An asparagine, set between a glycine and a serine in a short loop, marks one side of this site on a thioesterase domain-containing protein from Saccharomycetales. Beside that loop lie valine-rich strands and a second polar loop. The binder is a helical minibinder of 68 residues.

Target: MGKHNHRPRLYDFPFTKTIDSRWSDIDRYGHLNNTVYYVLYDALINSYYTAHCGWDPADASQQIGLVVSSATDYFDIVDGFPHPITLGLAVTKLGNSSVEFKIGVFQGAKDQQGIVNSYDTAKAIGKFVHVFVDRSTNKTNPNGLSPNLRNGLVKILKEKPNL

Starting design: MREELEQAIEDYEEAMETNLGYLRILIDLAVDDGSNREELIELIREHIEKMKRIRREFVQRVKDILSQ

Backbone model:
Amino acid sequence: MGKHNHRPRLYDFPFTKTIDSRWSDIDRYGHLNNTVYYVLYDALINSYYTAHCGWDPADASQQIGLVVSSATDYFDIVDGFPHPITLGLAVTKLGNSSVEFKIGVFQGAKDQQGIVNSYDTAKAIGKFVHVFVDRSTNKTNPNGLSPNLRNGLVKILKEKPNL
Amino acid sequence: MREELEQAIEDYEEAMETNLGYLRILIDLAVDDGSNREELIELIREHIEKMKRIRREFVQRVKDILSQ
Repeated sequence: MGKHNHRPRLYDFPFTKTIDSRWSDIDRYGHLNNTVYYVLYDALINSYYTAHCGWDPADASQQIGLVVSSATDYFDIVDGFPHPITLGLAVTKLGNSSVEFKIGVFQGAKDQQGIVNSYDTAKAIGKFVHVFVDRSTNKTNPNGLSPNLRNGLVKILKEKPNL
Repeated sequence: MREELEQAIEDYEEAMETNLGYLRILIDLAVDDGSNREELIELIREHIEKMKRIRREFVQRVKDILSQ
């Protein structure tokens, strides 16, 4: 077990979002269903694209990211509905046409001031890799990621060993 | 025990189906790519190591269940 591959904390993630869990998200034991983790990762990543990378899924002239890797390491049980969940997002590798994300899943308990504890330890860590292609060719662009994608993604690029 | 084993098998089958799909995408992209082929090949190599890990973890999970 490498010391830098252990469980990150919320403060290790440059972008975070707290969400309400849904009744439909729990398994028969009241825990967050394993299939829901990937749905949450996908939604978070695409929310970041649209909010910070100028990406519009309806604009056919823009590149599109193909998922080429997805994984989750589970460390602790995450209680689902009605508990909130906090997600953290970082880019851990940014290639010419590819991007690797790490996603932290936190229970998201709030203090008396309504603030999520930034020292909270991840209950799960997701990894997603996208390769971006031009929609007209379905091939990567020789110049790599579009400027808007690269500029937005670099803002959350973390090369820290804790991720 | 029976429910745990059935779940482990289902999880493994889903993981393998998904990851074989990813591998196909990577190979198709790498074959036709003149500019970014080296990056795509690196992703393929990493993906193969990931699939080897999935297999090892499945085998260990089954052993753990059977030793209960």

Nothing here is measured: the structures are computed, and each change in binding is a prediction drawn from the modelled interface.

In the starting design, the binder's first helix lies across the target strand running from Val67 to Ser70. The binder's connecting loop meets the target loops around Asn96 and Thr140, and its second helix runs back past target Lys93. Each trial makes one swap in the working design, meaning the best so far.

The first trial is I25F, in the first helix, where the isoleucine only grazes target Leu66, Val67 and Val68. With I25F, the binder may well bind the target less avidly. The phenylalanine settles against Leu66 and Val68, and binder Asp33 draws closer to target Thr140, but binder Leu29 loses target Val131. Perhaps the ring makes room for itself at its neighbour's expense. Ile25 stays.

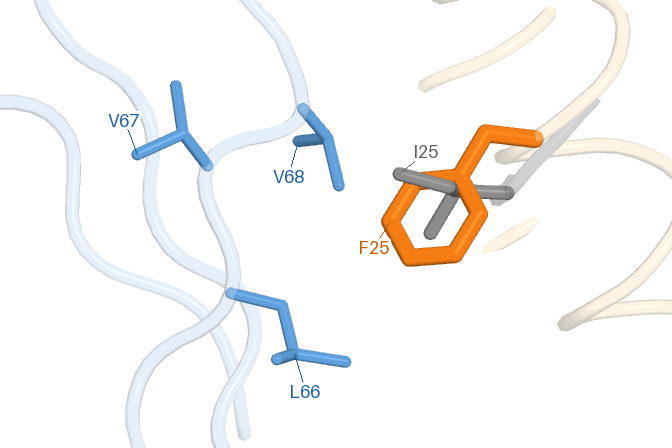
I25F beside target Leu66, Val67 and Val68, with the old side chain gray, the new one orange and the target's residues blue. In every panel, a dashed line is a polar contact in that particular model; the text follows the consensus of the predictions, so the two can differ.

Next door, L26E replaces a leucine that rests on target Val68. For this variant, we'd expect binding to be weaker than the working design's. The binder adopts a different pose, in which the glutamate just brushes target Lys155. A carboxylate is costly to bury against a valine, which probably explains the move.

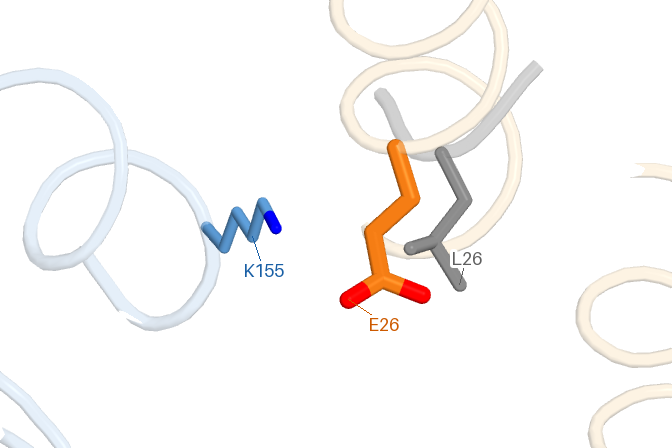
L26E in superposed designs, with target Lys155.

H47L is in the second helix, where the histidine makes only glancing contact with target Val68. Against the target, the variant is predicted to perform better than the working design. The leucine is no more engaged with Val68, but binder Leu29 picks up target Val133, while binder Lys50 gives up a hydrogen bond to target Ser69. The contacts offer no clear explanation, though a nonpolar, helix-friendly residue may sit more comfortably near these valines. H47L joins the working design.

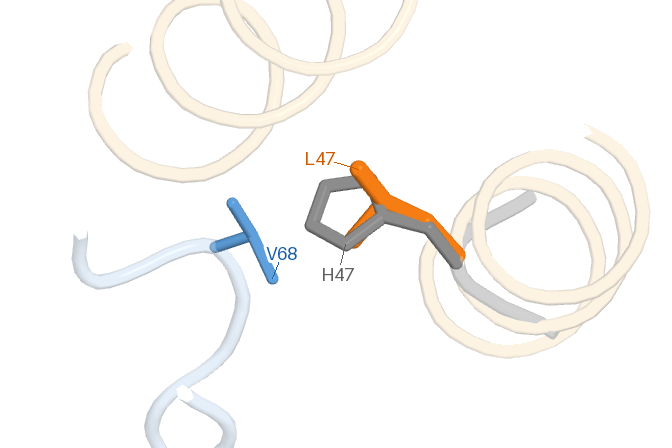
H47L next to target Val68.

Y22L takes on a first-helix tyrosine that lies along target Val67, Val68, Ser69 and Ser70 and hydrogen bonds to Ser70. With this swap, the binder may well bind far less avidly. Leucine covers only Val68 and Ser69, and binder Leu29 slips off target Val133. The tyrosine seems to supply both a broad face for the strand and a polar tip for Ser70, and leucine lacks both.

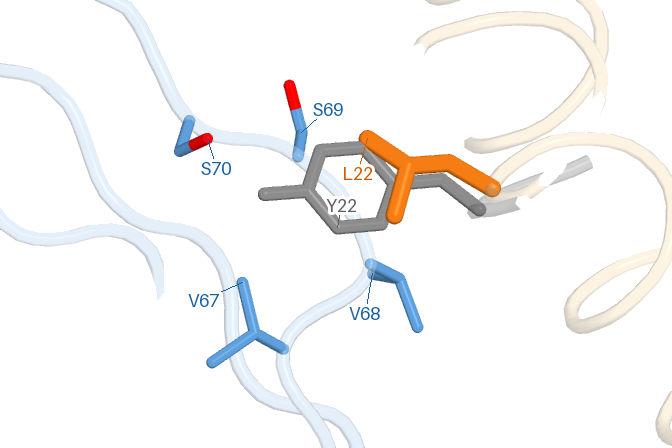
Y22L along the target strand from Val67 to Ser70.

Further along that helix, L29I alters a leucine now seated on target Val131 and Val133. We'd expect binding to be much weaker than the working design's. Yet the isoleucine keeps both valines, the binder's backbone gains hydrogen bonds to target Lys139, and binder Ile25 closes on target Leu66. These contacts don't account for the drop. Branching close to the backbone may fit the helix or this surface less well.

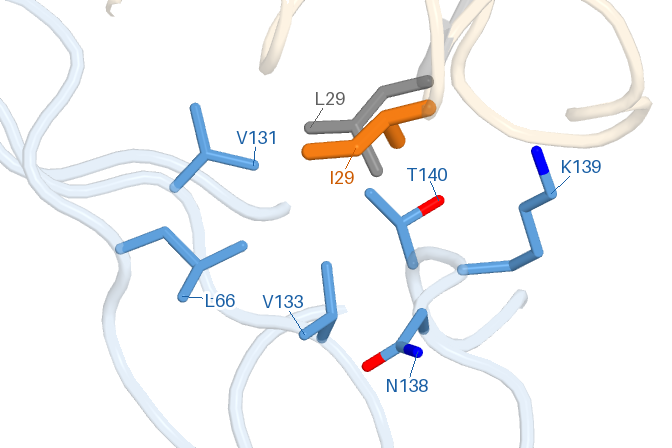
L29I among target Leu66, Val131, Val133 and Lys139.

L29N puts a polar amide in place of the same leucine on Val131 and Val133. Against the target, this variant is predicted to perform far worse than the working design. The binder takes up another pose, leaving the asparagine in faint contact with target Val154. Valine side chains offer an amide no hydrogen bonds, so the position probably needs to be hydrophobic.

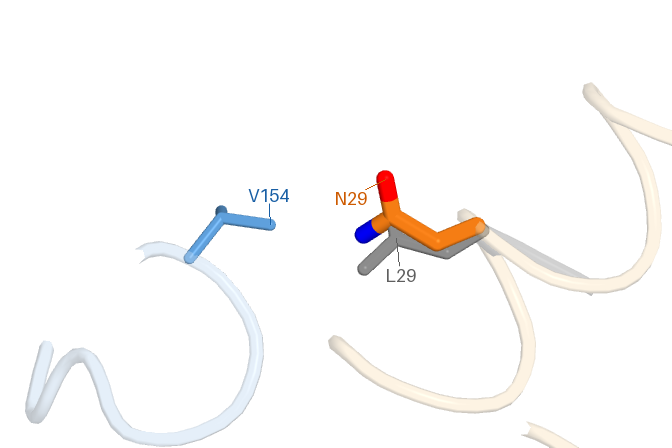
L29N in superposed designs, with target Val154.

Y22S returns to the tyrosine that spans target Val67 to Ser70. With Y22S, the binder may well hold the target less tightly. The serine touches Val68 and hydrogen bonds to its backbone, and binder Lys50 regains target Ser69, but the rest of the tyrosine's footprint is gone. Those polar contacts may be why serine costs less than leucine did, though neither replaces the ring.

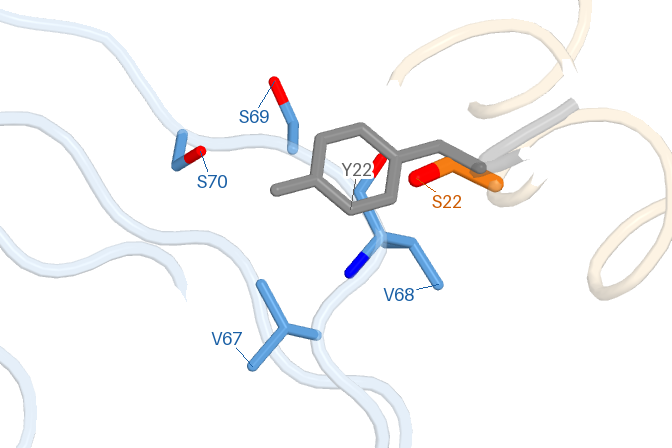
Y22S with target Val67, Val68, Ser69 and Ser70.

In the second helix, K50M replaces a lysine that hydrogen bonds to the backbone of target Ser70. We'd expect much weaker binding than the working design's. The pose shifts, and the methionine merely skims target Tyr11. Binder Leu29 loses target Val131, and binder Asn36 loses its hydrogen bond to target Ser97. A nonpolar side chain may be ill suited to this polar edge of the site.

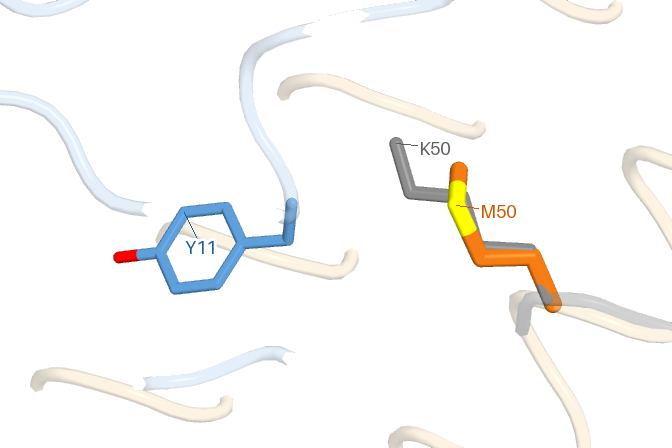
K50M in superposed designs, with target Tyr11.

K50E reverses the charge of that lysine, the partner of target Ser70's backbone. Against the target, the variant is predicted to outperform the working design. The glutamate only lightly touches target Ala71 and Lys127, and the Ser70 hydrogen bond is gone, so that bond is evidently dispensable. Methionine also removed the positive charge, which suggests the benefit comes from placing a negative one near Lys127, even without a steady salt bridge. K50E is carried forward alongside H47L.

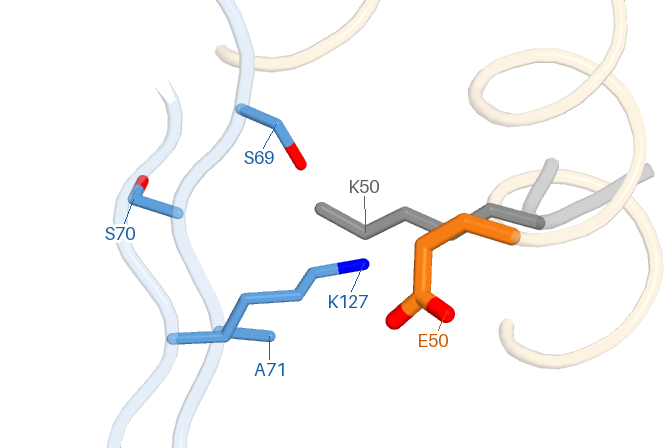
K50E near target Ser69, Ser70, Ala71 and Lys127.

E57K reverses a charge further down the second helix, at a glutamate with no lasting contact with the target. With E57K, the binder may well bind about as it did before. The lysine forms a salt bridge with target Asp73 and binder Glu50 forms one with target Lys127, but binder Arg53 also comes close to that lysine. The repulsion may offset the gains, and salt bridges at an exposed rim are often worth little. The working design keeps Glu57.

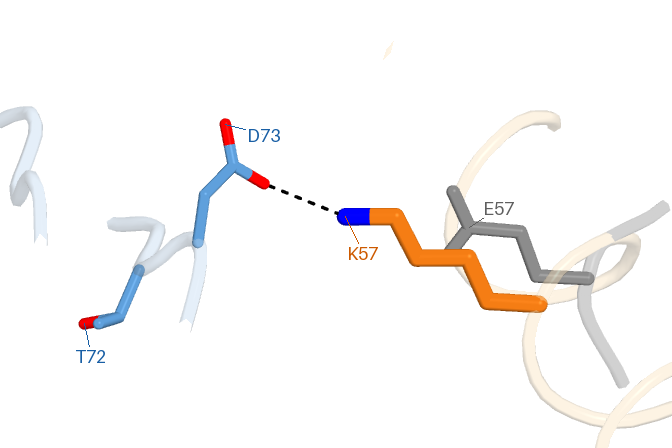
E57K beside target Thr72 and Asp73.

L29M revisits the first-helix leucine, which in the current working design rests on target Val133. For this variant, we'd expect weaker binding. The methionine lies on Val131 instead, binder Asp32 gains a backbone hydrogen bond to target Lys139, and binder Glu57 approaches the like-charged target Asp73. With isoleucine and methionine both falling short, leucine's shape seems to matter as well as its hydrophobicity.

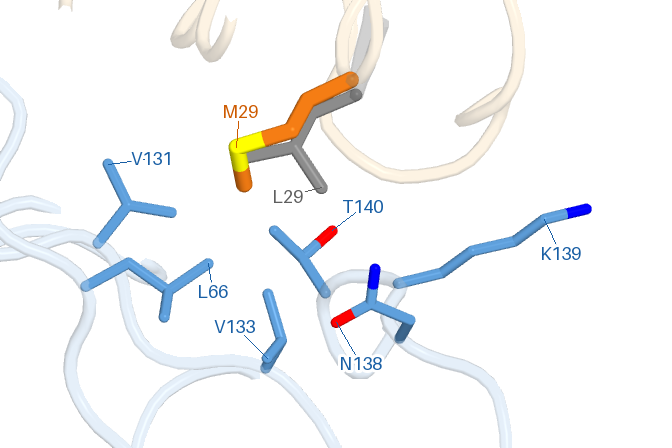
L29M among target Leu66, Val131, Val133 and Lys139.

Y22L is now tried with Glu50 in place, again removing the tyrosine that covers target Val67 to Ser70. Against the target, it is predicted to perform worse than the working design. This time the leucine reaches Val67 as well as Val68 and Ser69, while binder Leu29 trades target Val133 for Leu66. Ser70 remains out of reach, as in every replacement tried here, which points to the value of the tyrosine's length and hydroxyl.

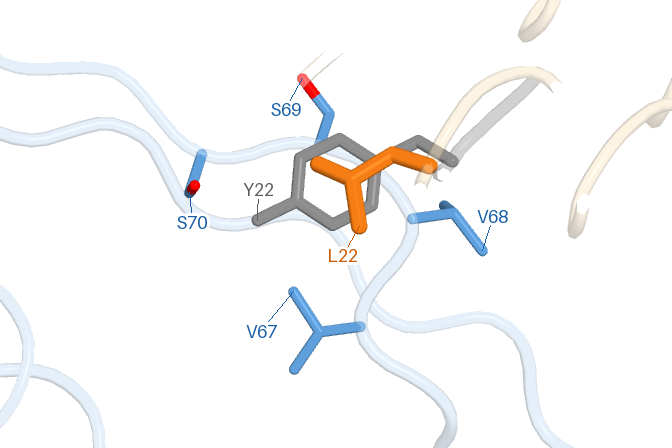
Y22L against target Val67, Val68, Ser69 and Ser70.

E39K sits near the start of the second helix. The glutamate nestles against target Gly95 and Asn96 and hydrogen bonds to the backbone of Asn96, Ser97 and Ser98, as well as to the Ser98 side chain. With E39K, the binder may well bind far less avidly. No reliable binding pose emerges, so there are no new contacts to read. The loop probably cradles the carboxylate with its backbone NH groups, and lysine, itself a donor, cannot accept their hydrogen bonds.

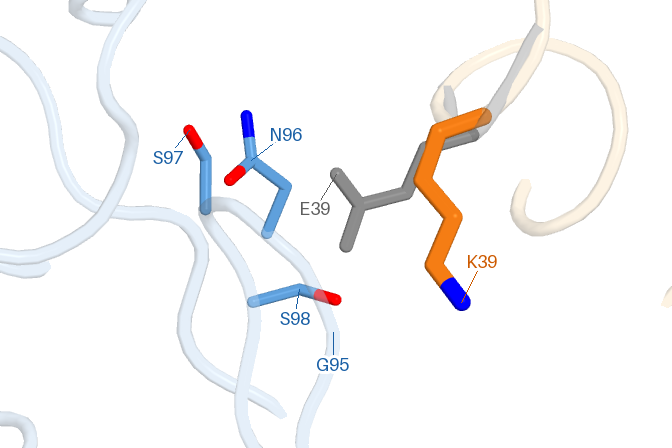
E39K superposed on the working design, with target Gly95 to Ser98.

E46D shortens a second-helix glutamate that forms a salt bridge with target Lys93 and lies near the like-charged target Glu100. We'd expect binding on par with the working design's. The aspartate keeps the Lys93 bridge and is no longer close to Glu100, while binder Glu50 pairs with target Lys127. A flexible lysine can presumably meet either acid. With no clear gain, Glu46 stays.

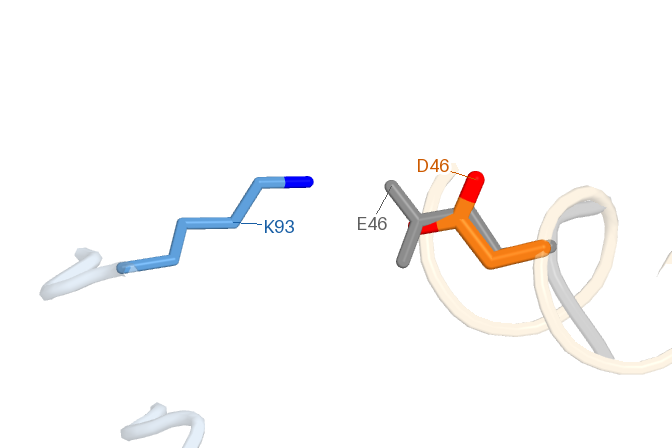
E46D facing target Lys93.

In the binder's connecting loop, S35W replaces a serine that tucks against target Pro142. Against the target, the variant is predicted to perform far worse than the working design. It cannot be placed on the target with any certainty. Tryptophan often stacks well on proline, but here it is probably too bulky for the space where the binder's turn meets the target.

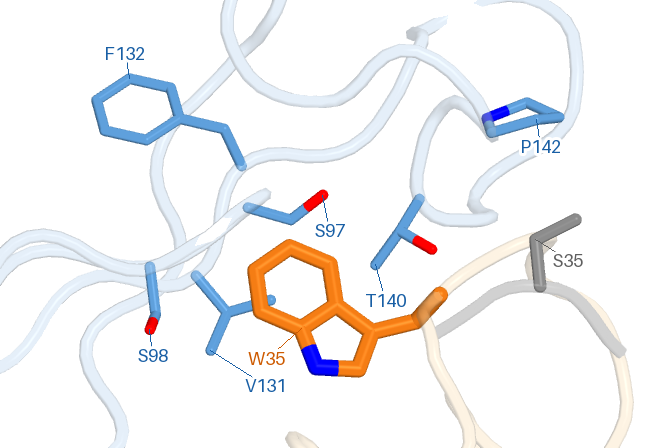
S35W superposed on the working design, with target Ser97, Ser98, Val131, Phe132, Thr140 and Pro142.

N36Q lengthens the neighbouring asparagine, which leans on target Thr140 and hydrogen bonds to Asn96, Ser97, Thr140 and the backbone of Asn141. With N36Q, the binder may well bind much less avidly. The glutamine still touches Thr140 and bonds to the backbone of Asn141 and Pro142, but the hydrogen bonds to Asn96, Ser97 and Thr140 vanish. The extra methylene apparently carries the amide past the spot from which it can link both target loops.

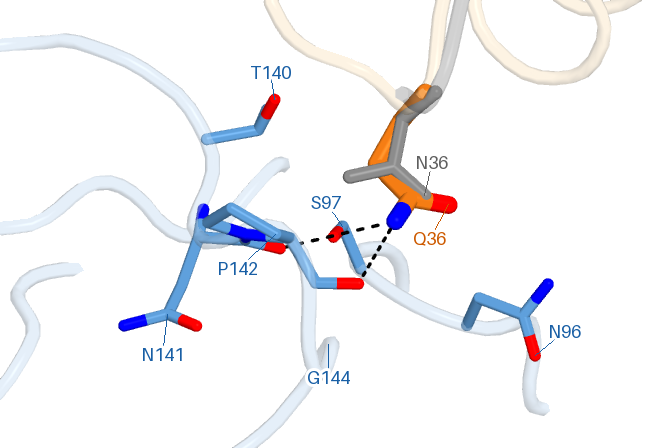
N36Q with target Asn96, Ser97, Thr140, Asn141 and Pro142.

E39L puts a hydrophobic side chain in place of the glutamate held by the target loop from Gly95 to Ser98. We'd expect binding to be far weaker than the working design's. As with lysine, the prediction yields no trustworthy pose. Since an uncharged replacement also fares badly, the likely problem in both cases is losing the carboxylate that satisfies the loop's donors.

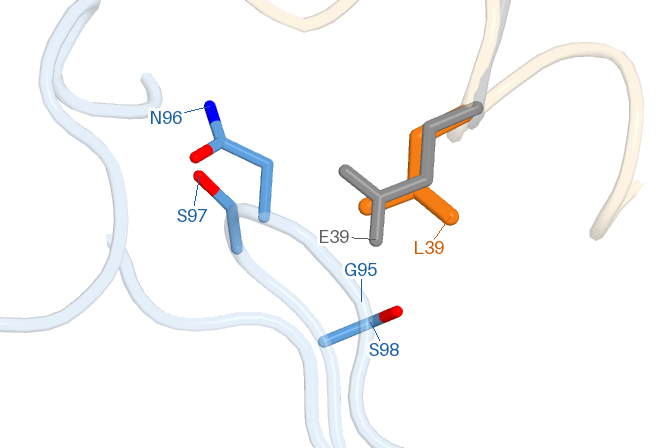
E39L superposed on the working design, with target Gly95 to Ser98.

The best design overall carries H47L and K50E. It is predicted to bind far better than the starting design, and its interface is modelled with confidence.

Final design: MREELEQAIEDYEEAMETNLGYLRILIDLAVDDGSNREELIELIRELIEEMKRIRREFVQRVKDILSQ

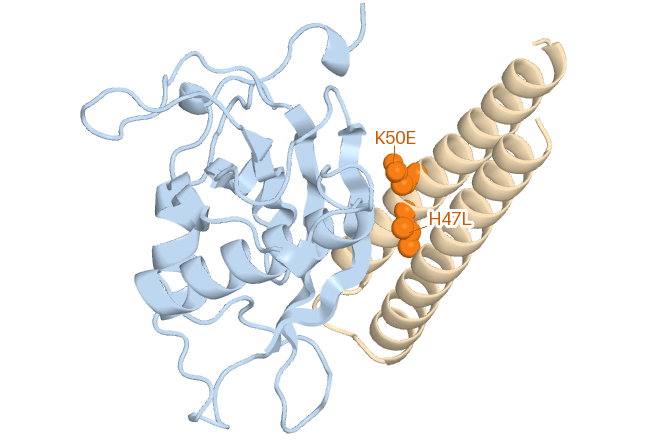
The final complex, with the target pale blue, the binder pale orange and the side chains that differ from the start as orange spheres.

For this target, the predictions favor a binder with closely fitted polar anchors. Binder Glu39 offers a carboxylate to the target's Asn96 to Ser98 loop, and binder Asn36 has the right reach to tie that loop to Thr140 and Asn141. The small Ser35 fits beside target Pro142. On the strands, they favor a tyrosine at binder position 22, spanning Val67 to Ser70, and leucines at 26 and 29, against Val68 and Val133. Binder Asp33 on target Thr140 and binder Leu40 on target Val131 also contribute contacts, though neither is tested.

Around that core, the predictions favor leucine over histidine at binder position 47, glutamate at 50 near target Lys127, and either acid at 46 facing target Lys93. They argue against polar residues at 26 or 29, extra bulk at 25 or 35, a longer amide at 36, methionine at 50, and giving up Tyr22 or Glu39. Added contacts alone are a poor guide: the rim salt bridge from position 57 brings no predicted gain, while both retained swaps make only faint contact with the target.